Engineer: The surface in question is a mostly helical patch on a HEPN domain-containing protein, and the binder is a nanobody.

The target sequence is: MTIMYQHAETAIKGLRVAYPSIKDPAQRIAFTGMVVVAATTSYEIEIHEALLNFIDSKHNAVLSTFAREQWNQMNGHISYPELTTGYLKYLGNQYCDYFKNLSSSQDKAQTANGHHIINSYAQVIRNRNSFVHGGMEHTSNLTFEEAIKYYKEGKYVIQWFSNTLKHTFAENSEE

The starting nanobody is: EVQLVESGGGLVQAGGSLRLSCVASGIAISYNTLAWYRQPPGNERDWVATIGVGEPKYADSVKGRFTVSRDNAKNTLYLQMNSLEPEDTATYYCWDELEEIWGQGTLVTVSS

What does that surface offer?

Analyst: Its helices mix hydrophobic residues (Leu102, Tyr156, Trp160) with amides (Gln106, Gln110, Gln159) and charges (Lys152, Glu153, Lys155), while loops contribute Thr2 and His115. Numbering is sequential along each chain, without an antibody scheme. All structures and binding outcomes here are computed rather than measured.

Engineer: Is binding enhanced by changing the binder's alanine 28 to leucine in CDR1 and glycine 52 to arginine in CDR2?

Analyst: No, predicted binding is essentially unaltered. Neither design settles into a reliable pose, so there are no contacts to compare. The start remains the running best.

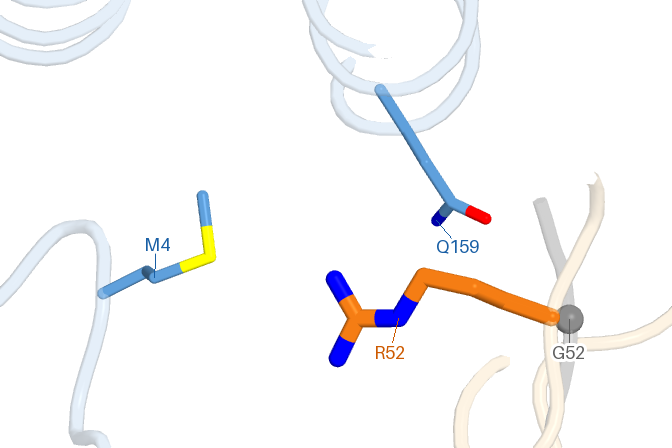
Glycine 52 to arginine is overlaid near target Met4 and Gln159, with the old residue gray, the new one orange and the target's residues blue. The close-ups each come from a single predicted structure, whose polar contacts are dashed; the description keeps to bonds found in a majority of the models.

Engineer: Assess whether glutamate 99 to phenylalanine, in CDR3, is likely to gain or lose affinity.

Analyst: It is likely to lose affinity, so glutamate stays. An acid gives way to a bulky aromatic ring, but with neither design placed reliably, contacts cannot explain the loss.

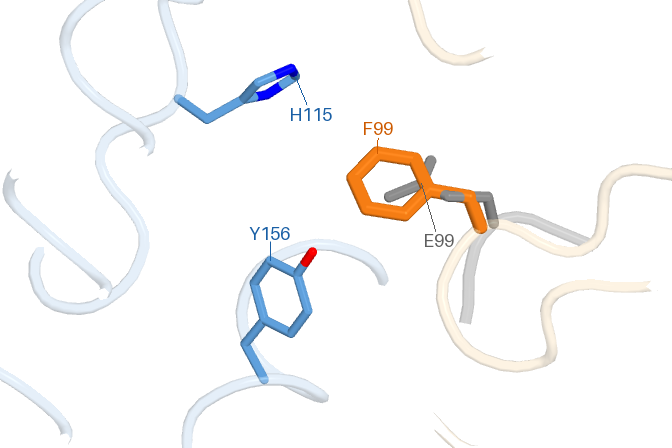
Glutamate 99 to phenylalanine is overlaid near target His115 and Tyr156.

Engineer: Is valine 53 to aspartate, in CDR2, expected to keep, gain or lose binding?

Analyst: It is expected to lose binding, and valine stays. A charge may be unwelcome in place of a small hydrophobic group, though both poses are too uncertain to tell.

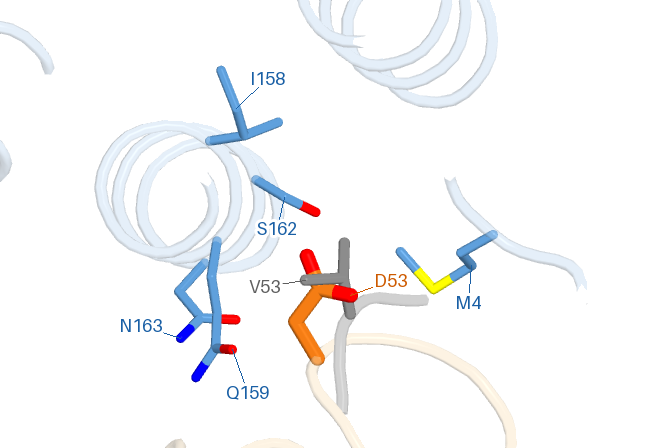
Valine 53 to aspartate is shown with target Met4, Gln159, Ser162 and Asn163.

Engineer: Does asparagine 32 to phenylalanine in CDR1, with lysine 57 to methionine in CDR2, reduce affinity?

Analyst: No, it raises predicted affinity, and this variant becomes the running best. A definite pose emerges, with binder Phe32 resting against target Gln110, Tyr156 and Trp160, while binder Met57 grazes target Thr2. A ring among aromatic neighbors is a plausible anchor, but the replacements arrive together, so neither can take sole credit.

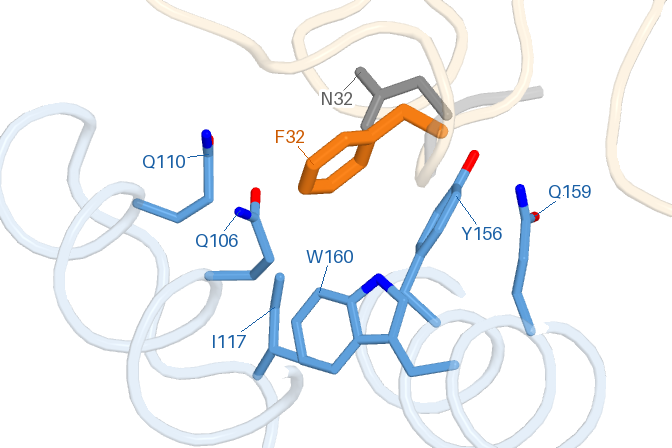
Asparagine 32 to phenylalanine is shown with target Gln110, Tyr156 and Trp160.

Engineer: Where does threonine 33 to arginine in CDR1, with glutamate 99 to isoleucine, land relative to the running best?

Analyst: Far below it in predicted binding. In the running best, binder Thr33 lies against target Tyr156 and hydrogen-bonds to Gln159, while binder Glu99 touches and hydrogen-bonds to target His115. The variant has no dependable pose. Arginine may be too long, and isoleucine's side chain cannot hydrogen-bond, so either could be responsible.

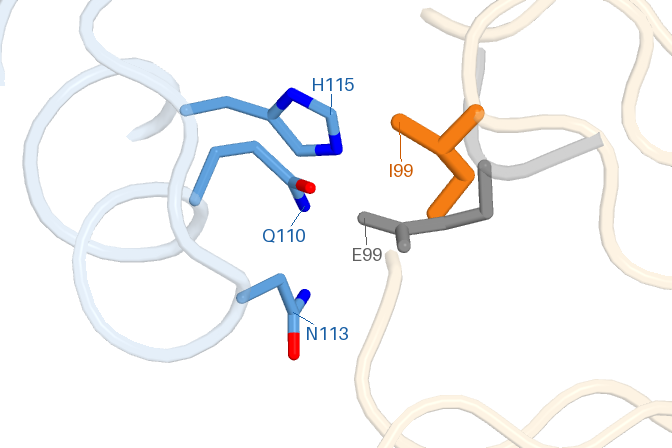
Glutamate 99 to isoleucine is overlaid near target Gln110, Asn113 and His115.

Engineer: Is binding enhanced by tyrosine 31 to phenylalanine in CDR1, with leucine 98 to phenylalanine in CDR3?

Analyst: No, predicted binding is greatly diminished, and the pose becomes uncertain. Binder Tyr31 sits against target Leu102, Gln106 and Asn163, with backbone hydrogen bonds to Gln159 and Trp160. Binder Leu98 fits against target His115, Glu153 and Tyr156. Losing the hydroxyl at 31 or crowding the space at 98 might explain the drop.

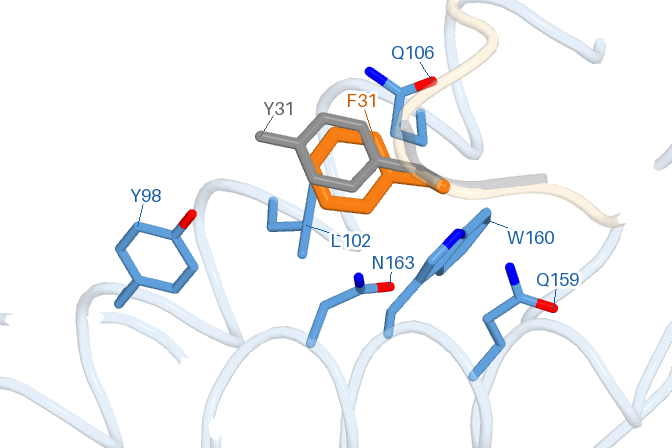
Tyrosine 31 to phenylalanine is overlaid near target Leu102, Gln106, Trp160 and Asn163.

Engineer: Is phenylalanine 32 to asparagine, with glutamate 100 to tyrosine in CDR3, likely to gain or lose affinity?

Analyst: It is likely to lose a great deal, and it cannot be placed with confidence. It removes both the ring that meets target Tyr156 and Trp160 and the acid that forms a salt bridge with target Lys152. Their separate costs are unknown.

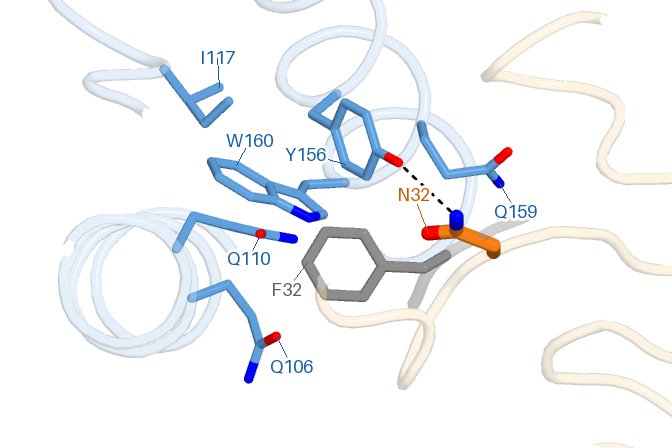
Phenylalanine 32 to asparagine is shown with target Gln110, Tyr156 and Trp160.

Engineer: Should glycine 26 to serine, in CDR1, keep, gain or lose binding?

Analyst: It is predicted to lose binding heavily. Binder Gly26 makes a backbone hydrogen bond to target Gln110, whereas serine leaves no clear pose. Glycine allows backbone angles that other residues resist, so the loop may need that freedom.

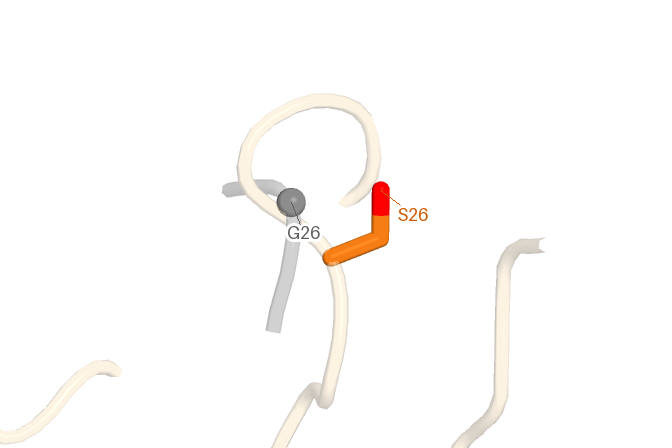
Glycine 26 to serine is shown with no target residue close enough to draw.

Engineer: Does serine 30 to alanine with tyrosine 31 to arginine, both in CDR1, reduce affinity?

Analyst: Yes, it sharply reduces predicted affinity and leaves the pose unresolved. Binder Ser30 only brushes target Asn163, while Tyr31 lies against target Leu102 and Gln106. Exchanging that ring for a flexible, charged chain is a reasonable suspect, though this pair does not isolate it.

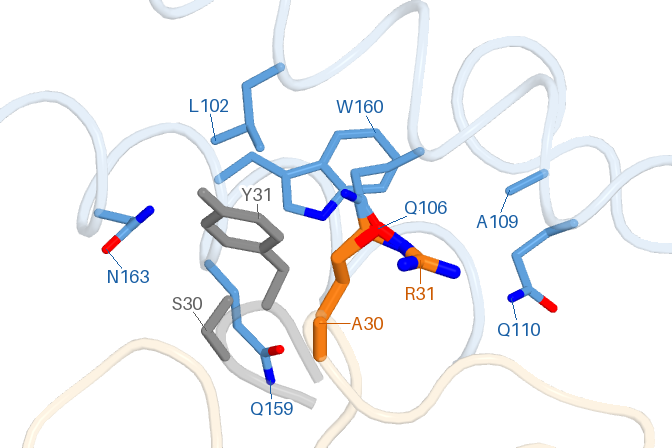
Serine 30 to alanine and tyrosine 31 to arginine are shown with target Leu102, Gln106 and Asn163.

Engineer: Where does glutamate 99 to aspartate land relative to the running best?

Analyst: Above it in predicted binding, so it is carried forward. The shorter acid keeps the hydrogen bond to target His115 but gives up the packing there, and the pose shifts. Binder Tyr31 moves from target Leu102 to Ala109 and gains a backbone hydrogen bond to Gln110, while binder Phe32 reaches target Asn113. Binder Glu1 and Gly26 lose their backbone bonds to target Asn113 and Gln110, respectively. The benefit may lie in this overall reseating.

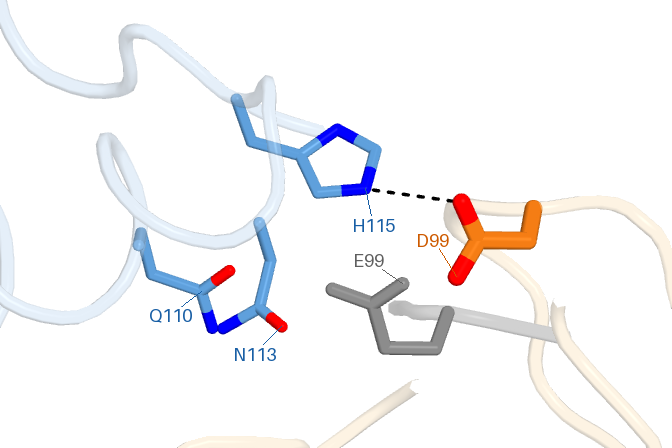
Glutamate 99 to aspartate is shown with target Gln110, Asn113 and His115.

Engineer: Is binding enhanced by threonine 33 to isoleucine with aspartate 99 to valine?

Analyst: No, predicted binding is diminished, and the pose is different. Binder Ile33 keeps threonine's packing and backbone bond with target Tyr156 and adds contact with Lys155, but loses the hydrogen bond to Gln159. Binder Val99 loses the bond to target His115 and finds no lasting partner. This suggests that extra hydrophobic contact does not repay the lost polar bonds.

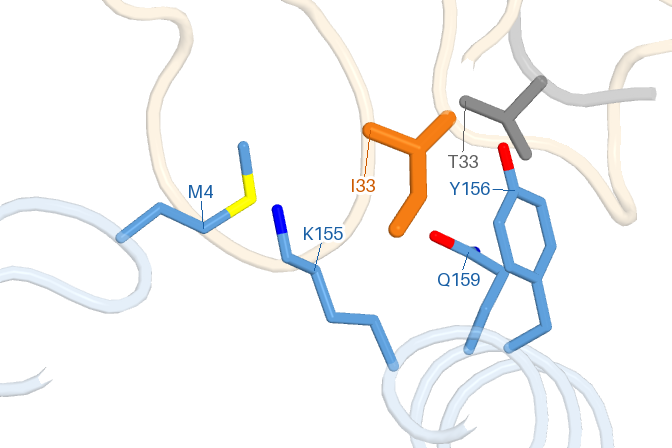
Threonine 33 to isoleucine is shown with target Lys155, Tyr156 and Gln159.

Engineer: Assess whether tyrosine 31 to histidine, with phenylalanine 32 to leucine, is likely to gain or lose affinity.

Analyst: Likely neither; predicted affinity holds, and the running best stands. Binder His31 keeps tyrosine's contacts with target Ala109 and Gln110 and adds packing and a hydrogen bond with Gln106. Binder Leu32 still meets target Gln110 but loses Asn113 and His115, while binder Ile27 picks up Asn113. The gains and losses may cancel.

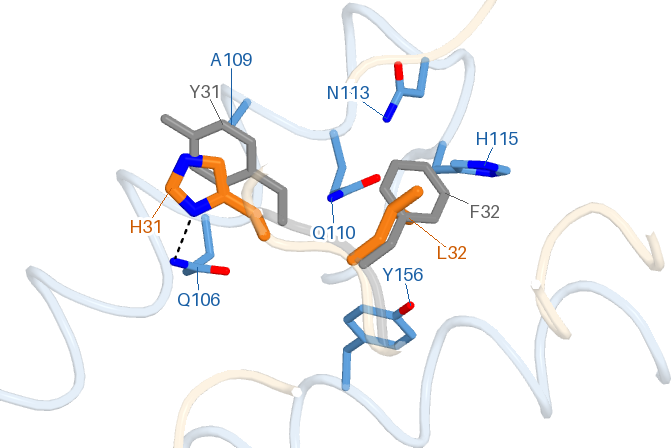
Tyrosine 31 to histidine and phenylalanine 32 to leucine are shown with target Gln106, Ala109, Gln110 and Asn113.

Engineer: Is glutamate 97 to aspartate, in CDR3, expected to keep, gain or lose binding?

Analyst: It is expected to keep it, so glutamate stays. Binder Glu97 rests on target Lys152 and forms a salt bridge with Lys155, though it lies near the like charge of Glu9. Aspartate keeps the lysine contacts and adds a salt bridge and a backbone hydrogen bond to Lys152. Either acid seems to suit these lysines, and the contacts do not explain why the additions bring no gain.

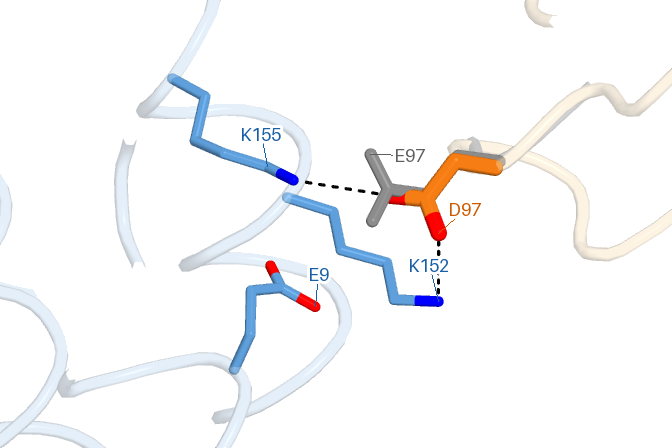
Glutamate 97 to aspartate is shown with target Glu9, Lys152 and Lys155.

Engineer: Does tyrosine 31 to arginine on its own reduce affinity?

Analyst: Yes, predicted affinity falls steeply. Binder Tyr31 contacts target Ala109 and makes a backbone bond to Gln110, while arginine yields no trustworthy pose. This replacement is therefore damaging even with Ser30 intact. Since histidine is tolerated alongside Leu32, the site may prefer a polar ring to a long cation.

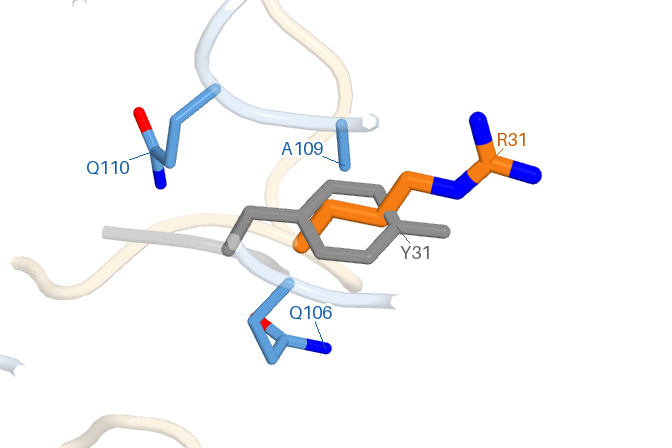
Tyrosine 31 to arginine is shown with target Gln106, Ala109 and Gln110.

Engineer: Where does serine 30 to glutamine land relative to the running best?

Analyst: Above it in predicted binding, making it the new running best. Binder Ser30 has no consistent partner, and Gln30 only skims target Asn163, which hardly explains the gain. The pose shifts, however. Binder Tyr31 leaves target Ala109 and Gln110 for Leu102 and Gln106, and target Asn113 loses contact with binder Phe32 but gains a backbone hydrogen bond with Gly26. The effect may be indirect, through how CDR1 sits.

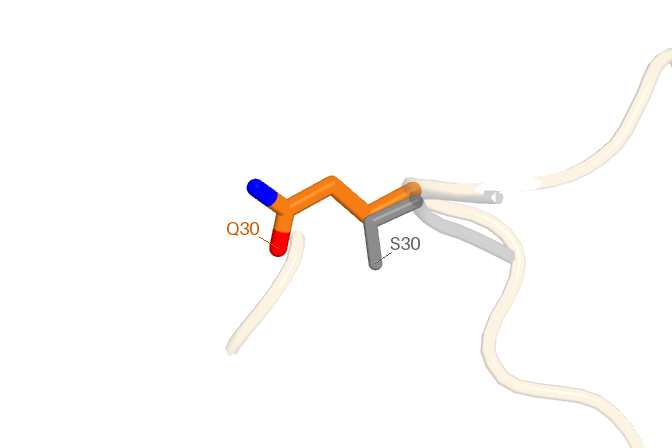
Serine 30 to glutamine is overlaid with no target residue close enough to draw.

Engineer: Is binding enhanced by phenylalanine 32 to leucine alone?

Analyst: No, predicted binding is diminished. Binder Phe32 presses against target Gln110, Tyr156 and Trp160, whereas leucine makes only glancing contact with Gln110, Asn113 and Tyr156. As the pose shifts, binder Ala28 and Thr33 gain backbone bonds, but Gly26 loses its own. Binder Tyr31 trades target Leu102 for Ala109 and loses its bond to Gln159. Leucine probably underfills this site; its earlier tolerance comes with His31 and another pose.

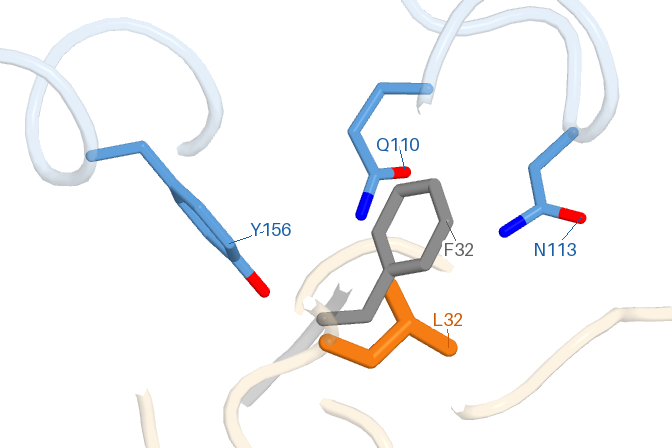
Phenylalanine 32 to leucine is overlaid near target Gln110, Asn113 and Tyr156.

Engineer: Is leucine 98 to alanine likely to gain or lose affinity?

Analyst: It is likely to lose affinity by a wide margin. Binder Leu98 spans target Gln110, His115, Glu153 and Tyr156, while alanine manages only packing with Tyr156 and a backbone bond to His115. Binder Gly26 and Tyr31 also lose backbone bonds to target Asn113 and Gln159, and binder Glu100 loses its salt bridge. Leucine's bulk appears to steady both loops.

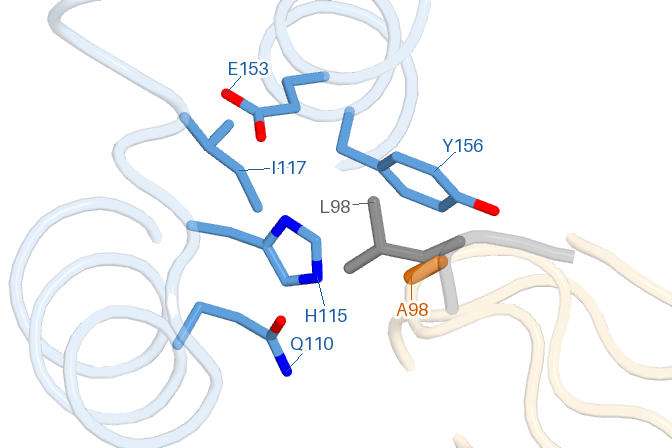
Leucine 98 to alanine is shown with target Gln110, His115, Glu153 and Tyr156.

Engineer: Which design is best overall?

Analyst: The one carrying serine 30 to glutamine, asparagine 32 to phenylalanine, lysine 57 to methionine and glutamate 99 to aspartate. It is predicted to bind far better than the start, with a confidently modelled interface.

Its sequence is: EVQLVESGGGLVQAGGSLRLSCVASGIAIQYFTLAWYRQPPGNERDWVATIGVGEPMYADSVKGRFTVSRDNAKNTLYLQMNSLEPEDTATYYCWDELDEIWGQGTLVTVSS

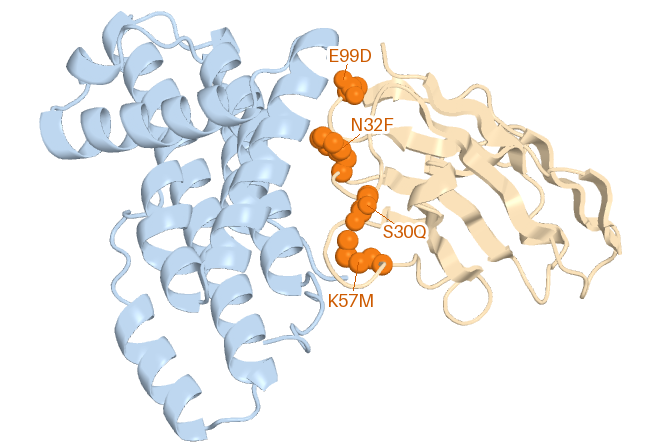
The whole final complex is shown with the target pale blue, the binder pale orange and the side chains that differ from the start as orange spheres.

Engineer: What does this target want from a binder?

Analyst: The predictions favor rings in CDR1, with Tyr31 against target Leu102 and Gln106, and Phe32 against target Gln110, Tyr156 and Trp160. Around them, they favor glycine at 26, glutamine at 30 and a small hydrogen-bonding residue at 33 for target Gln159. In CDR2, Val53 covers target Gln159, Ser162, Asn163 and Lys166, and Met57 meets target Thr2.

In CDR3, they favor a leucine-sized hydrophobic residue at 98 surrounded by acids: either acid at 97 for target Lys155, aspartate at 99 for target His115, and glutamate at 100 for target Lys152.

They argue against serine at 26, arginine at 31, leucine alone at 32 and alanine at 98. On less direct evidence, from paired replacements or uncertain poses, they also discourage aspartate at 53 and hydrophobic side chains at 99.